Designing an antibody Fv against a bacterial divalent cation tolerance protein

The surface covered by this antibody fragment ran across helices, strands and loops of a bacterial divalent cation tolerance protein, and mixed acidic side chains with aromatic and aliphatic ones. All the structures and binding outcomes described here were computed, and none was measured.

Target sequence: MVAEHVIVTSTTDSEAAAGELAARVIEERLGACAQVVGPVTSVYRWEGEVRTDREWRVEVKTTAGRVAALAERIKQLHGYDLPEVIATPIEGGSAEYLAWVTTESGNGG

Starting design: VH: QVQLVQSGAEVKKPGASVKVSCKAFGYNFLFYKMHWVRQAPGQGLEWVGWIFPLNGDTRYAQKFQGRVTMTRDTSISTAYMELSRLRSDDTAVYYCARRGGFRLSSYKDYWGQGTMVTVSS VL: DIQMTQSPSSVSASVGDRVTIACQASQSVLDDLNWYQQRPGKAPQLLIYKASNLESGVPSRFSGSGSGTDFTLTINSLQPEDFATYYCQQFAYNIITFGGGTKLEIK

Computed backbone of the complex, before any changes:
């Protein structure tokens, strides 16, 4: 199964950082739409301890062909040493919306 | 507990290269970027770049692009910085540093002791 | 590249004085700014992270404020151990830039 459209997700430690990340990846046409969601509570194990932090999620709608470029750009812009960057397939949606995502996700990804 | 131990002082001629090492103890070497920062005598701090040990990715300050190479050996938790075509104005103390990494709650800095590199004819 | 302008470049002060050091970025760095203290012959030590958060073990006479482009380090009631050089450091966008430093000397 190959999804043509995906949501790429990352998280930041402030709403301002999430907003900047969203703006940059859209300006660079790495995706069509980026949503900032938060605050969220992140619970995770790190260095042998369970930690709880408040974060802001960035969700970028894009095409499968743009995922590699988008992921690399998120890593470059991100303040974390090991940022979350994951892609989730869009299994369907309105044809008109998904066509718009393809159009606005830039350079022929 | 966390400790960064650097290689010893170096004296080099102009045009040579130098490779400084930084061995990490007391944390998971793979998951934090290792930064290199230098300081010429009587001068301020200058960022050289970072390496991410997990995958070897690097980022260099524009001033050093083309002259610096950062590498690592994950089997011995050691990062390296090599600076080529040395000039007298490369004389400085070179520090490795691990800043806080994954999340806000881990913003704890650790610096190596520094390595003096002297470039003279 | 982001330029960091730090002022003053030096200041003379007495024990007990209040000192303010400024740092200005050429573009917004949000709150991604640290302050470091460096004693002669030693590696820098983190004092303040993310503009205003005091690092563990740092005395409460140190404080940081600001966001975006303008940041301030304040030292209330100077102590003898505070005579050192102070640097701001931005770390936005996976790039590091240090300010030029402020040398705090005993008057």
């Amino acid at each position: 199964m190959v999804a043509e459209h995906v949501i790429v997700t990352s998280t930041t430690d402030s709403e301002a950082a999430a907003g900047e990340l969203a703006a940059r990846v859209i300006e660079e046409r790495l995706g069509a739409c980026a949503q900032v969601v938060g605050p969220v509570t992140s619970v995770y194990r790190w260095e042998g301890e369970v930690r709880t932090d408040r974060e802001w999620r960035v969700e970028v709608k894009t095409t499968a062909g743009r995922v590699a470029a988008l992921a690399e750009r998120i890593k470059q812009l991100h303040g974390y040493d090991l940022p979350e960057v994951i892609a989730t397939p869009i299994e369907g949606g309105s044809a008109e919306y998904l066509a718009w995502v393809t159009t606005e996700s830039g350079n022929g990804g | 507990q966390v400790q960064l131990v650097q290689s010893g002082a170096e004296v080099k001629k102009p045009g040579a290269s130098v490779k400084v090492s930084c061995k990490a103890f007391g944390y998971n070497f793979l998951f934090y970027k290792m930064h290199w920062v230098r300081q010429a005598p009587g001068q301020g701090l200058e960022w050289v770049g970072w390496i991410f040990p997990l995958n070897g990715d690097t980022r260099y300050a524009q001033k050093f692009q083309g002259r610096v190479t950062m590498t690592r050996d994950t089997s011995i938790s050691t990062a390296y910085m090599e600076l080529s075509r040395l000039r007298s104005d490369d004389t400085a103390v070179y520090y490795c540093a691990r800043r806080g990494g994954f999340r806000l709650s881990s913003y704890k800095d650790y610096w190596g002791q520094g390595t003096m590199v002297t470039v003279s004819s | 590249d982001i330029q960091m302008t730090q002022s003053p470049s030096s200041v003379s002060a007495s024990v007990g004085d209040r000192v303010t050091i400024a740092c200005q970025a050429s573009q917004s760095v949000l709150d991604d700014l640290n302050w470091y203290q460096q004693r002669p012959g030693k590696a820098p030590q983190l004092l303040i992270y993310k503009a205003s958060n005091l690092e563990s073990g740092v005395p409460s006479r140190f404080s940081g404020s600001g966001s975006g482009t303008d940041f301030t380090l304040t030292i209330n009631s100077l102590q003898p151990e505070d005579f050192a050089t102070y640097y701001c450091q931005q770390f936005a966008y996976n790039i590091i830039t240090f300010g030029g430093g402020t040398k705090l000397e005993i008057k």

Numbering is sequential along each chain. Binder residues are marked VH or VL, and unmarked residues belong to the target.

In the starting model, VH F31, VH Y32 and VH F102 gathered around W46, while VH K33, VH F52 and VH G101 met D81. VH R103 paired with E55 and VL K50 with D13, and VL L30 and VL Y93 lay against the helix bearing A17 and E20. Each step was made on the best design so far and compared with it.

1. VH L104→R and VH S106→A, both in CDR-H3, ranked better and were carried forward. The leucine had only grazed D13, whereas the longer arginine lay against Y80. The serine had brushed R51, and the alanine found no steady partner. Elsewhere, VL N94 gained a hydrogen bond to the H78 backbone and VL L30 left A16. The arginine's reach may have helped, but neither substitution was tested alone.

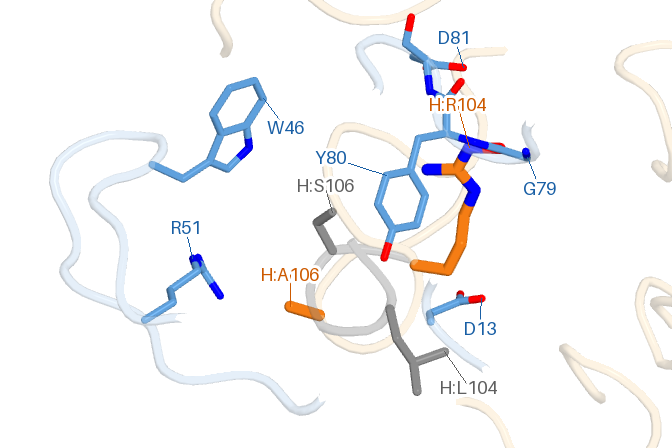
VH L104→R and VH S106→A near D13, R51 and Y80, with old side chains in gray, new ones in orange and target residues in blue. Here and below, any dashes link polar atoms that lie close in one sampled model; the description keeps to bonds found in a majority of the models.

2. With VH R99→K in CDR-H3 and VL L30→G in CDR-L1, predicted binding was weaker, and both were dropped. Lysine, like arginine before it, only skimmed D81. The leucine, however, had covered A17 and E20, and glycine had no side chain to offer that helix. This lost packing seemed the likelier cause, although VL D31 picked up a hydrogen bond to S14.

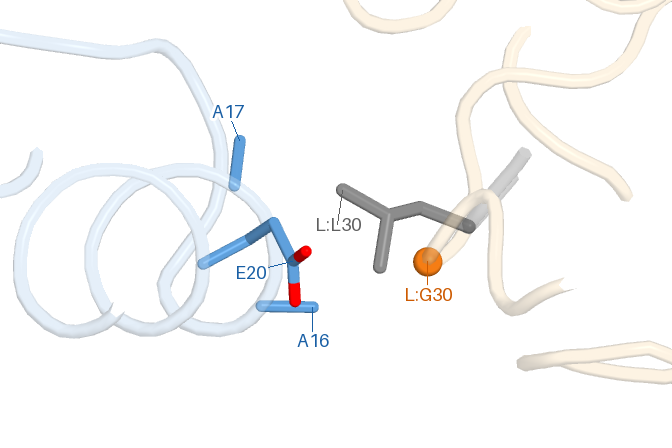
VL L30→G beside A16, A17 and E20.

3. VH F52→L in CDR-H2 and VH F102→I in CDR-H3 ranked lower and were set aside. The first ring had rested on D81 and L82, the second on Y44, W46 and L82, and their replacements hardly reached the target. A new salt bridge from VH D57 to K75 did not compensate. Hydrophobicity alone was apparently insufficient where a broad ring had fitted.

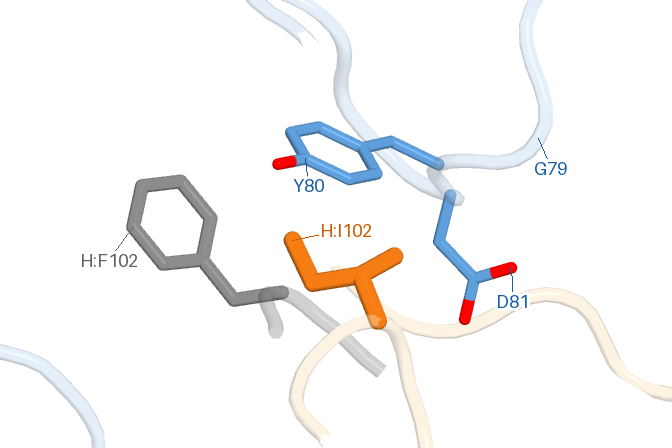
VH F102→I near G79, Y80 and D81, with the old binder laid onto the new pose.

4. VH Y107→R left the ranking about the same and was not kept. Neither side chain at this CDR-H3 position engaged the target steadily, which probably explained the indifference, although neighbouring VH A106 settled against W46.

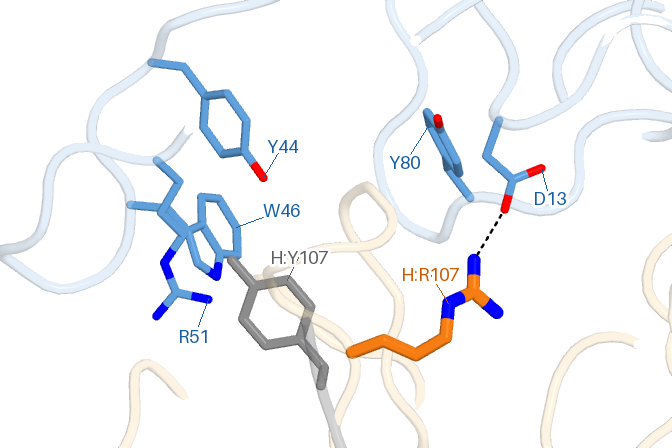
VH Y107→R with Y44, W46 and R51.

5. VH K33→A in CDR-H1 and VL K50→V in CDR-L2 were predicted to diminish binding greatly and were discarded. VH K33 had packed against D81 and hydrogen-bonded to it through its own backbone, while VL K50 had formed a salt bridge with D13. The variant could not be placed reliably on the target. Removing positive charge opposite an acidic surface was a plausible cause, though the two losses could not be separated.

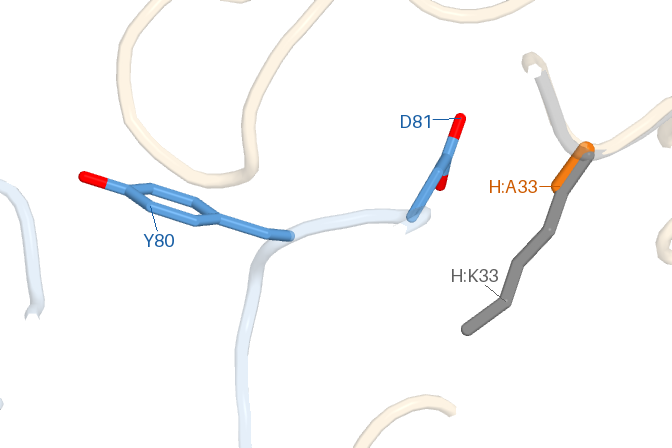
VH K33→A near Y80 and D81, with the variant laid onto the earlier design's pose.

6. VH N28→K and VH K33→Y, both in CDR-H1, ranked far worse and were rejected. The asparagine's backbone had hydrogen-bonded to E47, and the lysine had met D81. Again no dependable binding arrangement emerged. Both this step and the previous one removed VH K33, which suggested, without proving, that it mattered.

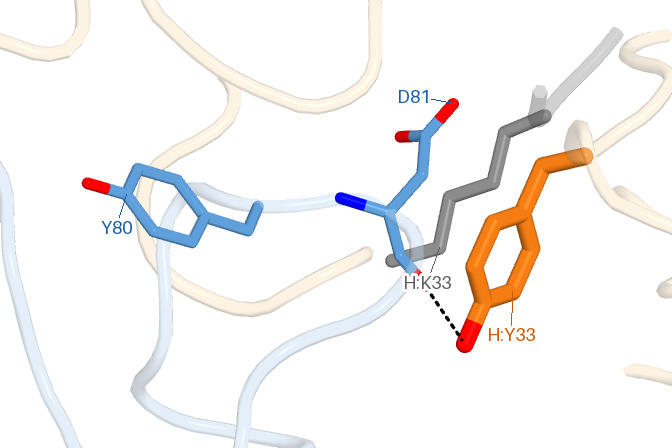
VH K33→Y beside Y80 and D81.

7. VL A92→K and VL I96→V, in CDR-L3, were predicted to stabilize the complex and joined the best design so far. Alanine had made no lasting contact, but lysine reached E20 and formed a salt bridge, and VL L30 returned to A16. VL position 96 had no steady partner in either form, so the new charge pair was the more natural explanation.

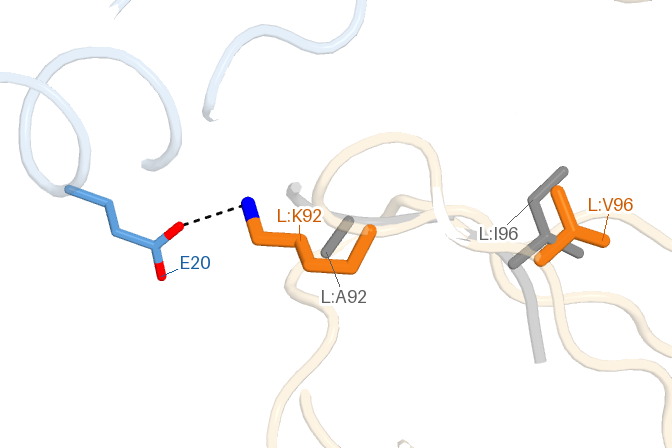
VL A92→K and VL I96→V with E20.

8. After VH K108→R in CDR-H3, predicted binding was essentially unchanged, and the lysine stayed. The substitution preserved the charge at a position that held no steady contact before or after.

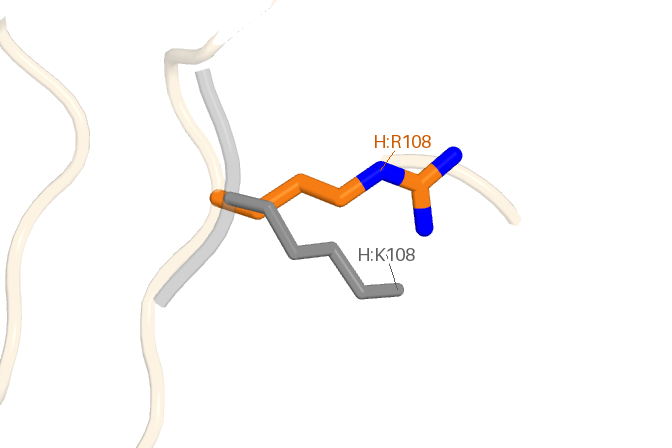
VH K108→R, with no target residue close enough to be drawn.

9. VL L30→F and VL Y93→P ranked far lower and were dropped. In CDR-L3, the tyrosine had hydrogen-bonded to E20 and R24 while packing against E20 and L77. Proline, lacking both aromatic ring and hydroxyl, merely brushed Q76 and L77. The phenylalanine kept the leucine's contact with E20 but lost A16 and A17. Hydrogen bonds from VH S105 to D53 and from VL N94 to H78 also disappeared, so the disruption appeared to spread.

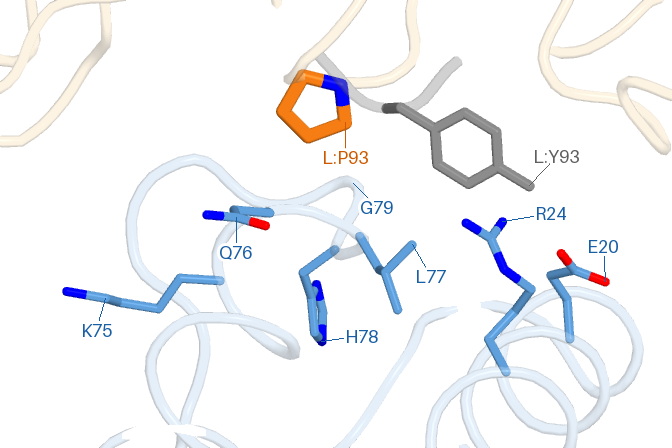
VL Y93→P among E20, R24, Q76 and L77.

10. VH G100→N was predicted to boost binding and was carried forward. Neither residue made steady contact with the target, so the contacts did not explain the gain. Asparagine is less flexible than glycine and might have steadied CDR-H3, but that remained conjecture.

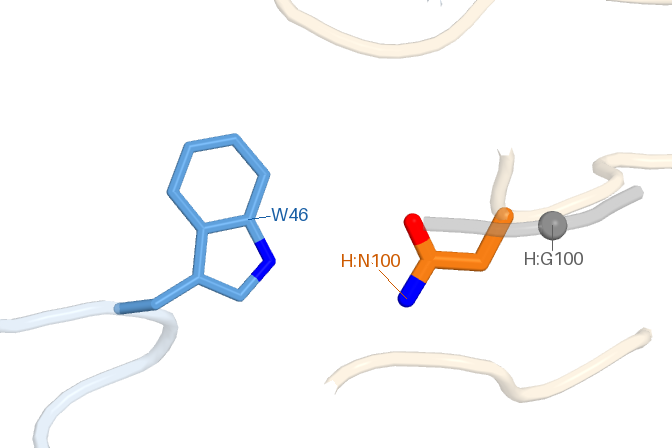
VH G100→N with W46.

11. VH G101→W, one position along, ranked worse and was not retained. Glycine had made a backbone-to-backbone hydrogen bond with D81. Tryptophan kept it and added contacts, including packing on D13, G79 and Y80, while VH R98 gained a salt bridge to E47. Yet VH K33 lost its hydrogen bond to D81, VH F52 its packing there, and VL N94 its bond to K75. The bulky ring seemed to win contacts at its neighbours' expense.

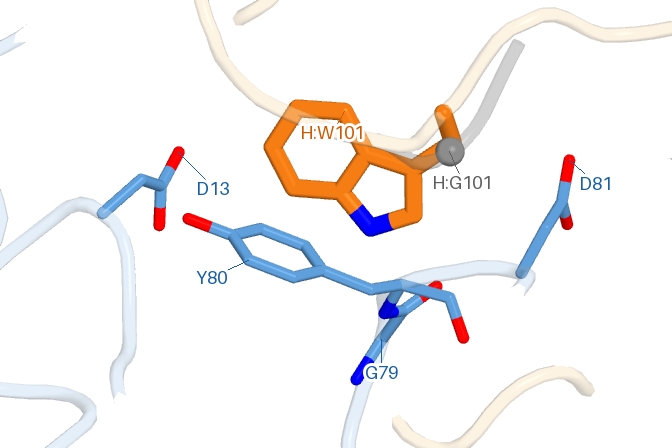
VH G101→W among D13, G79, Y80 and D81.

12. VH R104→L and VL Y93→N gave weaker predicted binding, and neither was kept. By now the arginine formed a salt bridge with D13, which leucine could not supply. The short asparagine only grazed R24, Q76 and L77, giving up the tyrosine's hydrogen bonds and packing. Either loss could have accounted for the result.

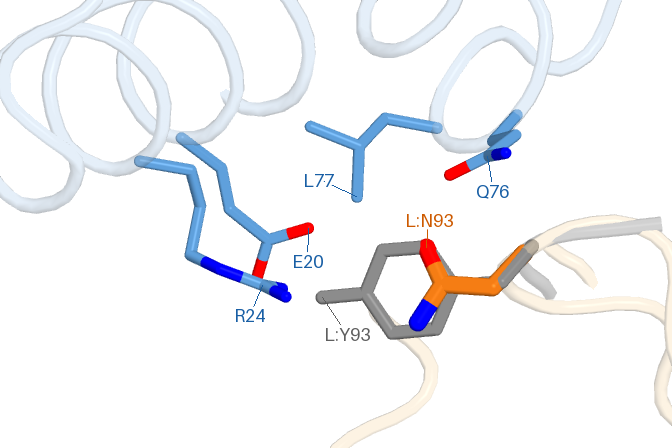
VL Y93→N near E20, R24, Q76 and L77.

13. VH G101→W combined with VH R103→V was predicted to destabilize the complex severely and was discarded. Valine still touched Y44 and D53 but lost the arginine's salt bridge to E55 and its packing on Y80. Tryptophan lay against G79 and Y80 without the backbone bond to D81, and the salt bridge from VH R104 to D13 broke. Since tryptophan alone had cost less, losing VH R103 probably added to the damage.

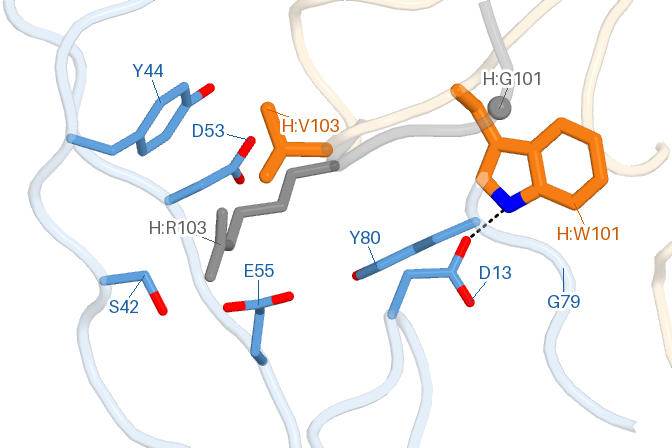
VH G101→W and VH R103→V with Y44, D53, E55, G79 and Y80.

14. VH G101→R ranked lower, so the glycine remained. Arginine preserved the backbone bond to D81, lay against G79 and Y80, and paired with D13. However, VH R104 lost its own salt bridge to D13, VH R103 left D53 and VH A106 left R51. Even a complementary charge appeared to displace existing contacts here.

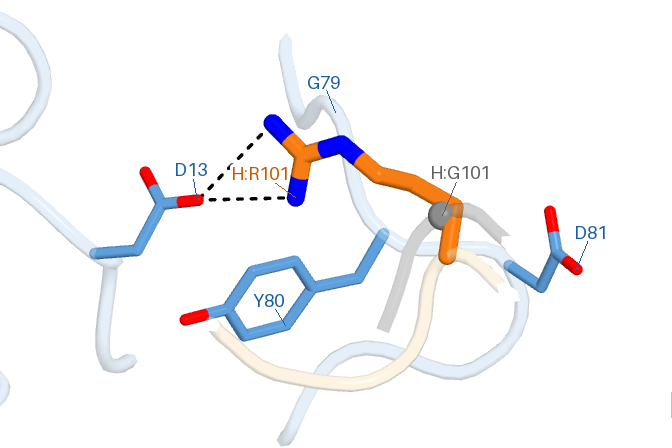
VH G101→R among D13, G79, Y80 and D81.

15. With VH F52→K and VH F102→V, predicted binding was far weaker, and the pair was rejected. Lysine gave up the ring's packing on D81 and found no steady partner, despite its charge. Valine only skimmed W46 and D81, where phenylalanine had nestled among Y44, W46, Y80 and L82. As in step 3, at least one of these rings seemed important.

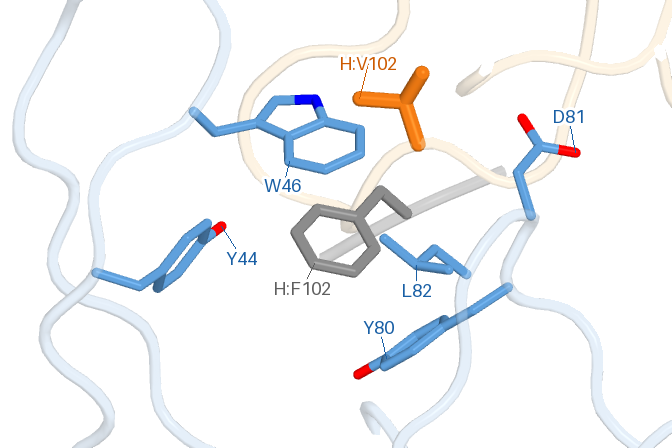
VH F102→V with Y44, W46, Y80, D81 and L82.

16. VH N55→L in CDR-H2 and VL Y93→R ranked far worse and were set aside. The first substitution lost only a faint touch on K75. The arginine paired with E20 and still met L77, but put a positive charge beside R24, the tyrosine's former hydrogen-bond partner. VL N94 also lost its bonds to the K75 and Q76 backbone. A neutral, polar ring probably suited this site of mixed charge better.

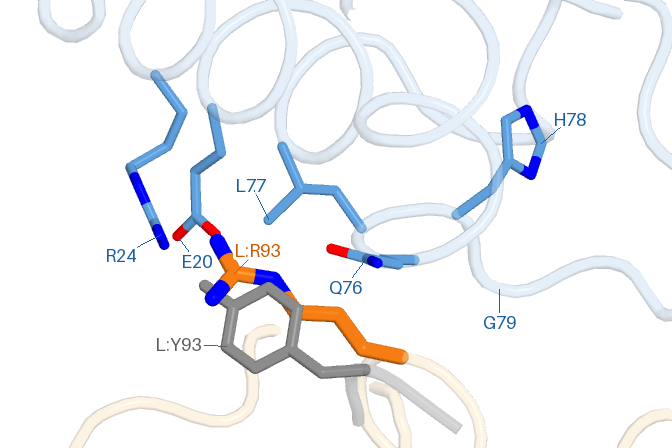
VL Y93→R near E20, R24 and L77.

17. VH G101→P and VH R104→P were predicted to diminish binding sharply and were dropped. The prolines still touched D81 and D13 respectively, but the backbone hydrogen bond and the salt bridge were gone. VH F102 also left Y44, and VH S105 lost hydrogen bonds to Y44 and D53. Proline has no amide hydrogen and restricts the backbone, so the pair may have distorted CDR-H3.

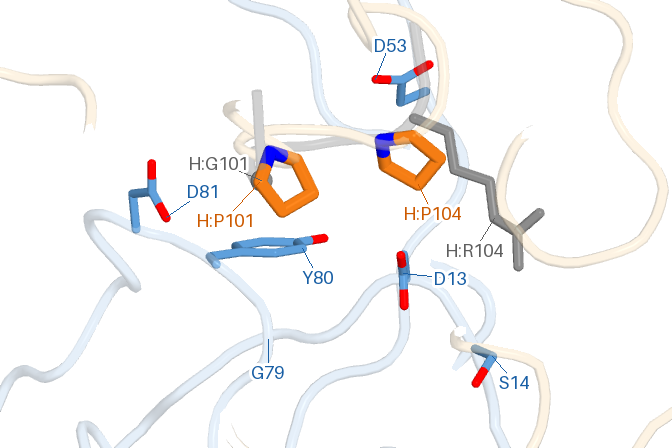
VH G101→P and VH R104→P with D13, D53, Y80 and D81.

18. VL K92→N ranked worse, and the lysine was retained. The shorter, neutral asparagine lost the salt bridge to E20, and VH R104 lost its bridge to D13, although VH G101 gained a backbone bond with L82. This single substitution supported the inference that the lysine had contributed in step 7.

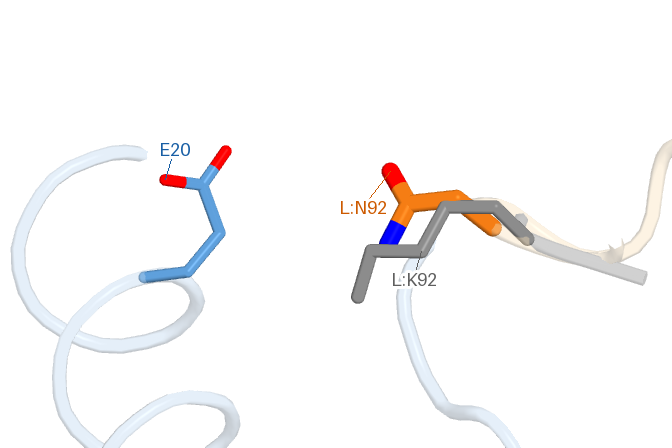
VL K92→N with E20.

The best design overall was the one reached in step 10, carrying VH G100→N, VH L104→R, VH S106→A, VL A92→K and VL I96→V. It ranked far higher than the start, and its interface was predicted with confidence.

Final design: VH: QVQLVQSGAEVKKPGASVKVSCKAFGYNFLFYKMHWVRQAPGQGLEWVGWIFPLNGDTRYAQKFQGRVTMTRDTSISTAYMELSRLRSDDTAVYYCARRNGFRRSAYKDYWGQGTMVTVSS VL: DIQMTQSPSSVSASVGDRVTIACQASQSVLDDLNWYQQRPGKAPQLLIYKASNLESGVPSRFSGSGSGTDFTLTINSLQPEDFATYYCQQFKYNIVTFGGGTKLEIK

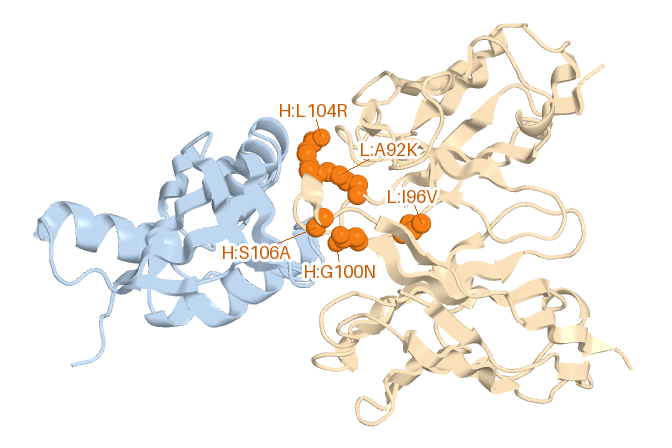
The whole final complex, with the target in pale blue, the binder in pale orange and side chains that differ from the start as orange spheres.

So what did this target want from a binder? The predictions favored long, positive side chains facing its acidic residues: VH K33 at D81, VH R103 at E55, VH R104 and VL K50 at D13, and VL K92 at E20. They favored aromatic rings, with VH F102 among Y44, W46, Y80 and L82, VH F52 against D81, and VL Y93 bonded to both E20 and R24. They also favored leucine at VL 30 against the helix, glycine at VH 101 beside the D81 backbone and, for unclear reasons, asparagine at VH 100. Many of these preferences rested on paired substitutions and were therefore less certain. The predictions disfavored shrinking the rings, removing those positive charges, placing arginine beside R24, putting proline at the contact positions tested, and adding bulk at VH 101, where new contacts came at the cost of established ones.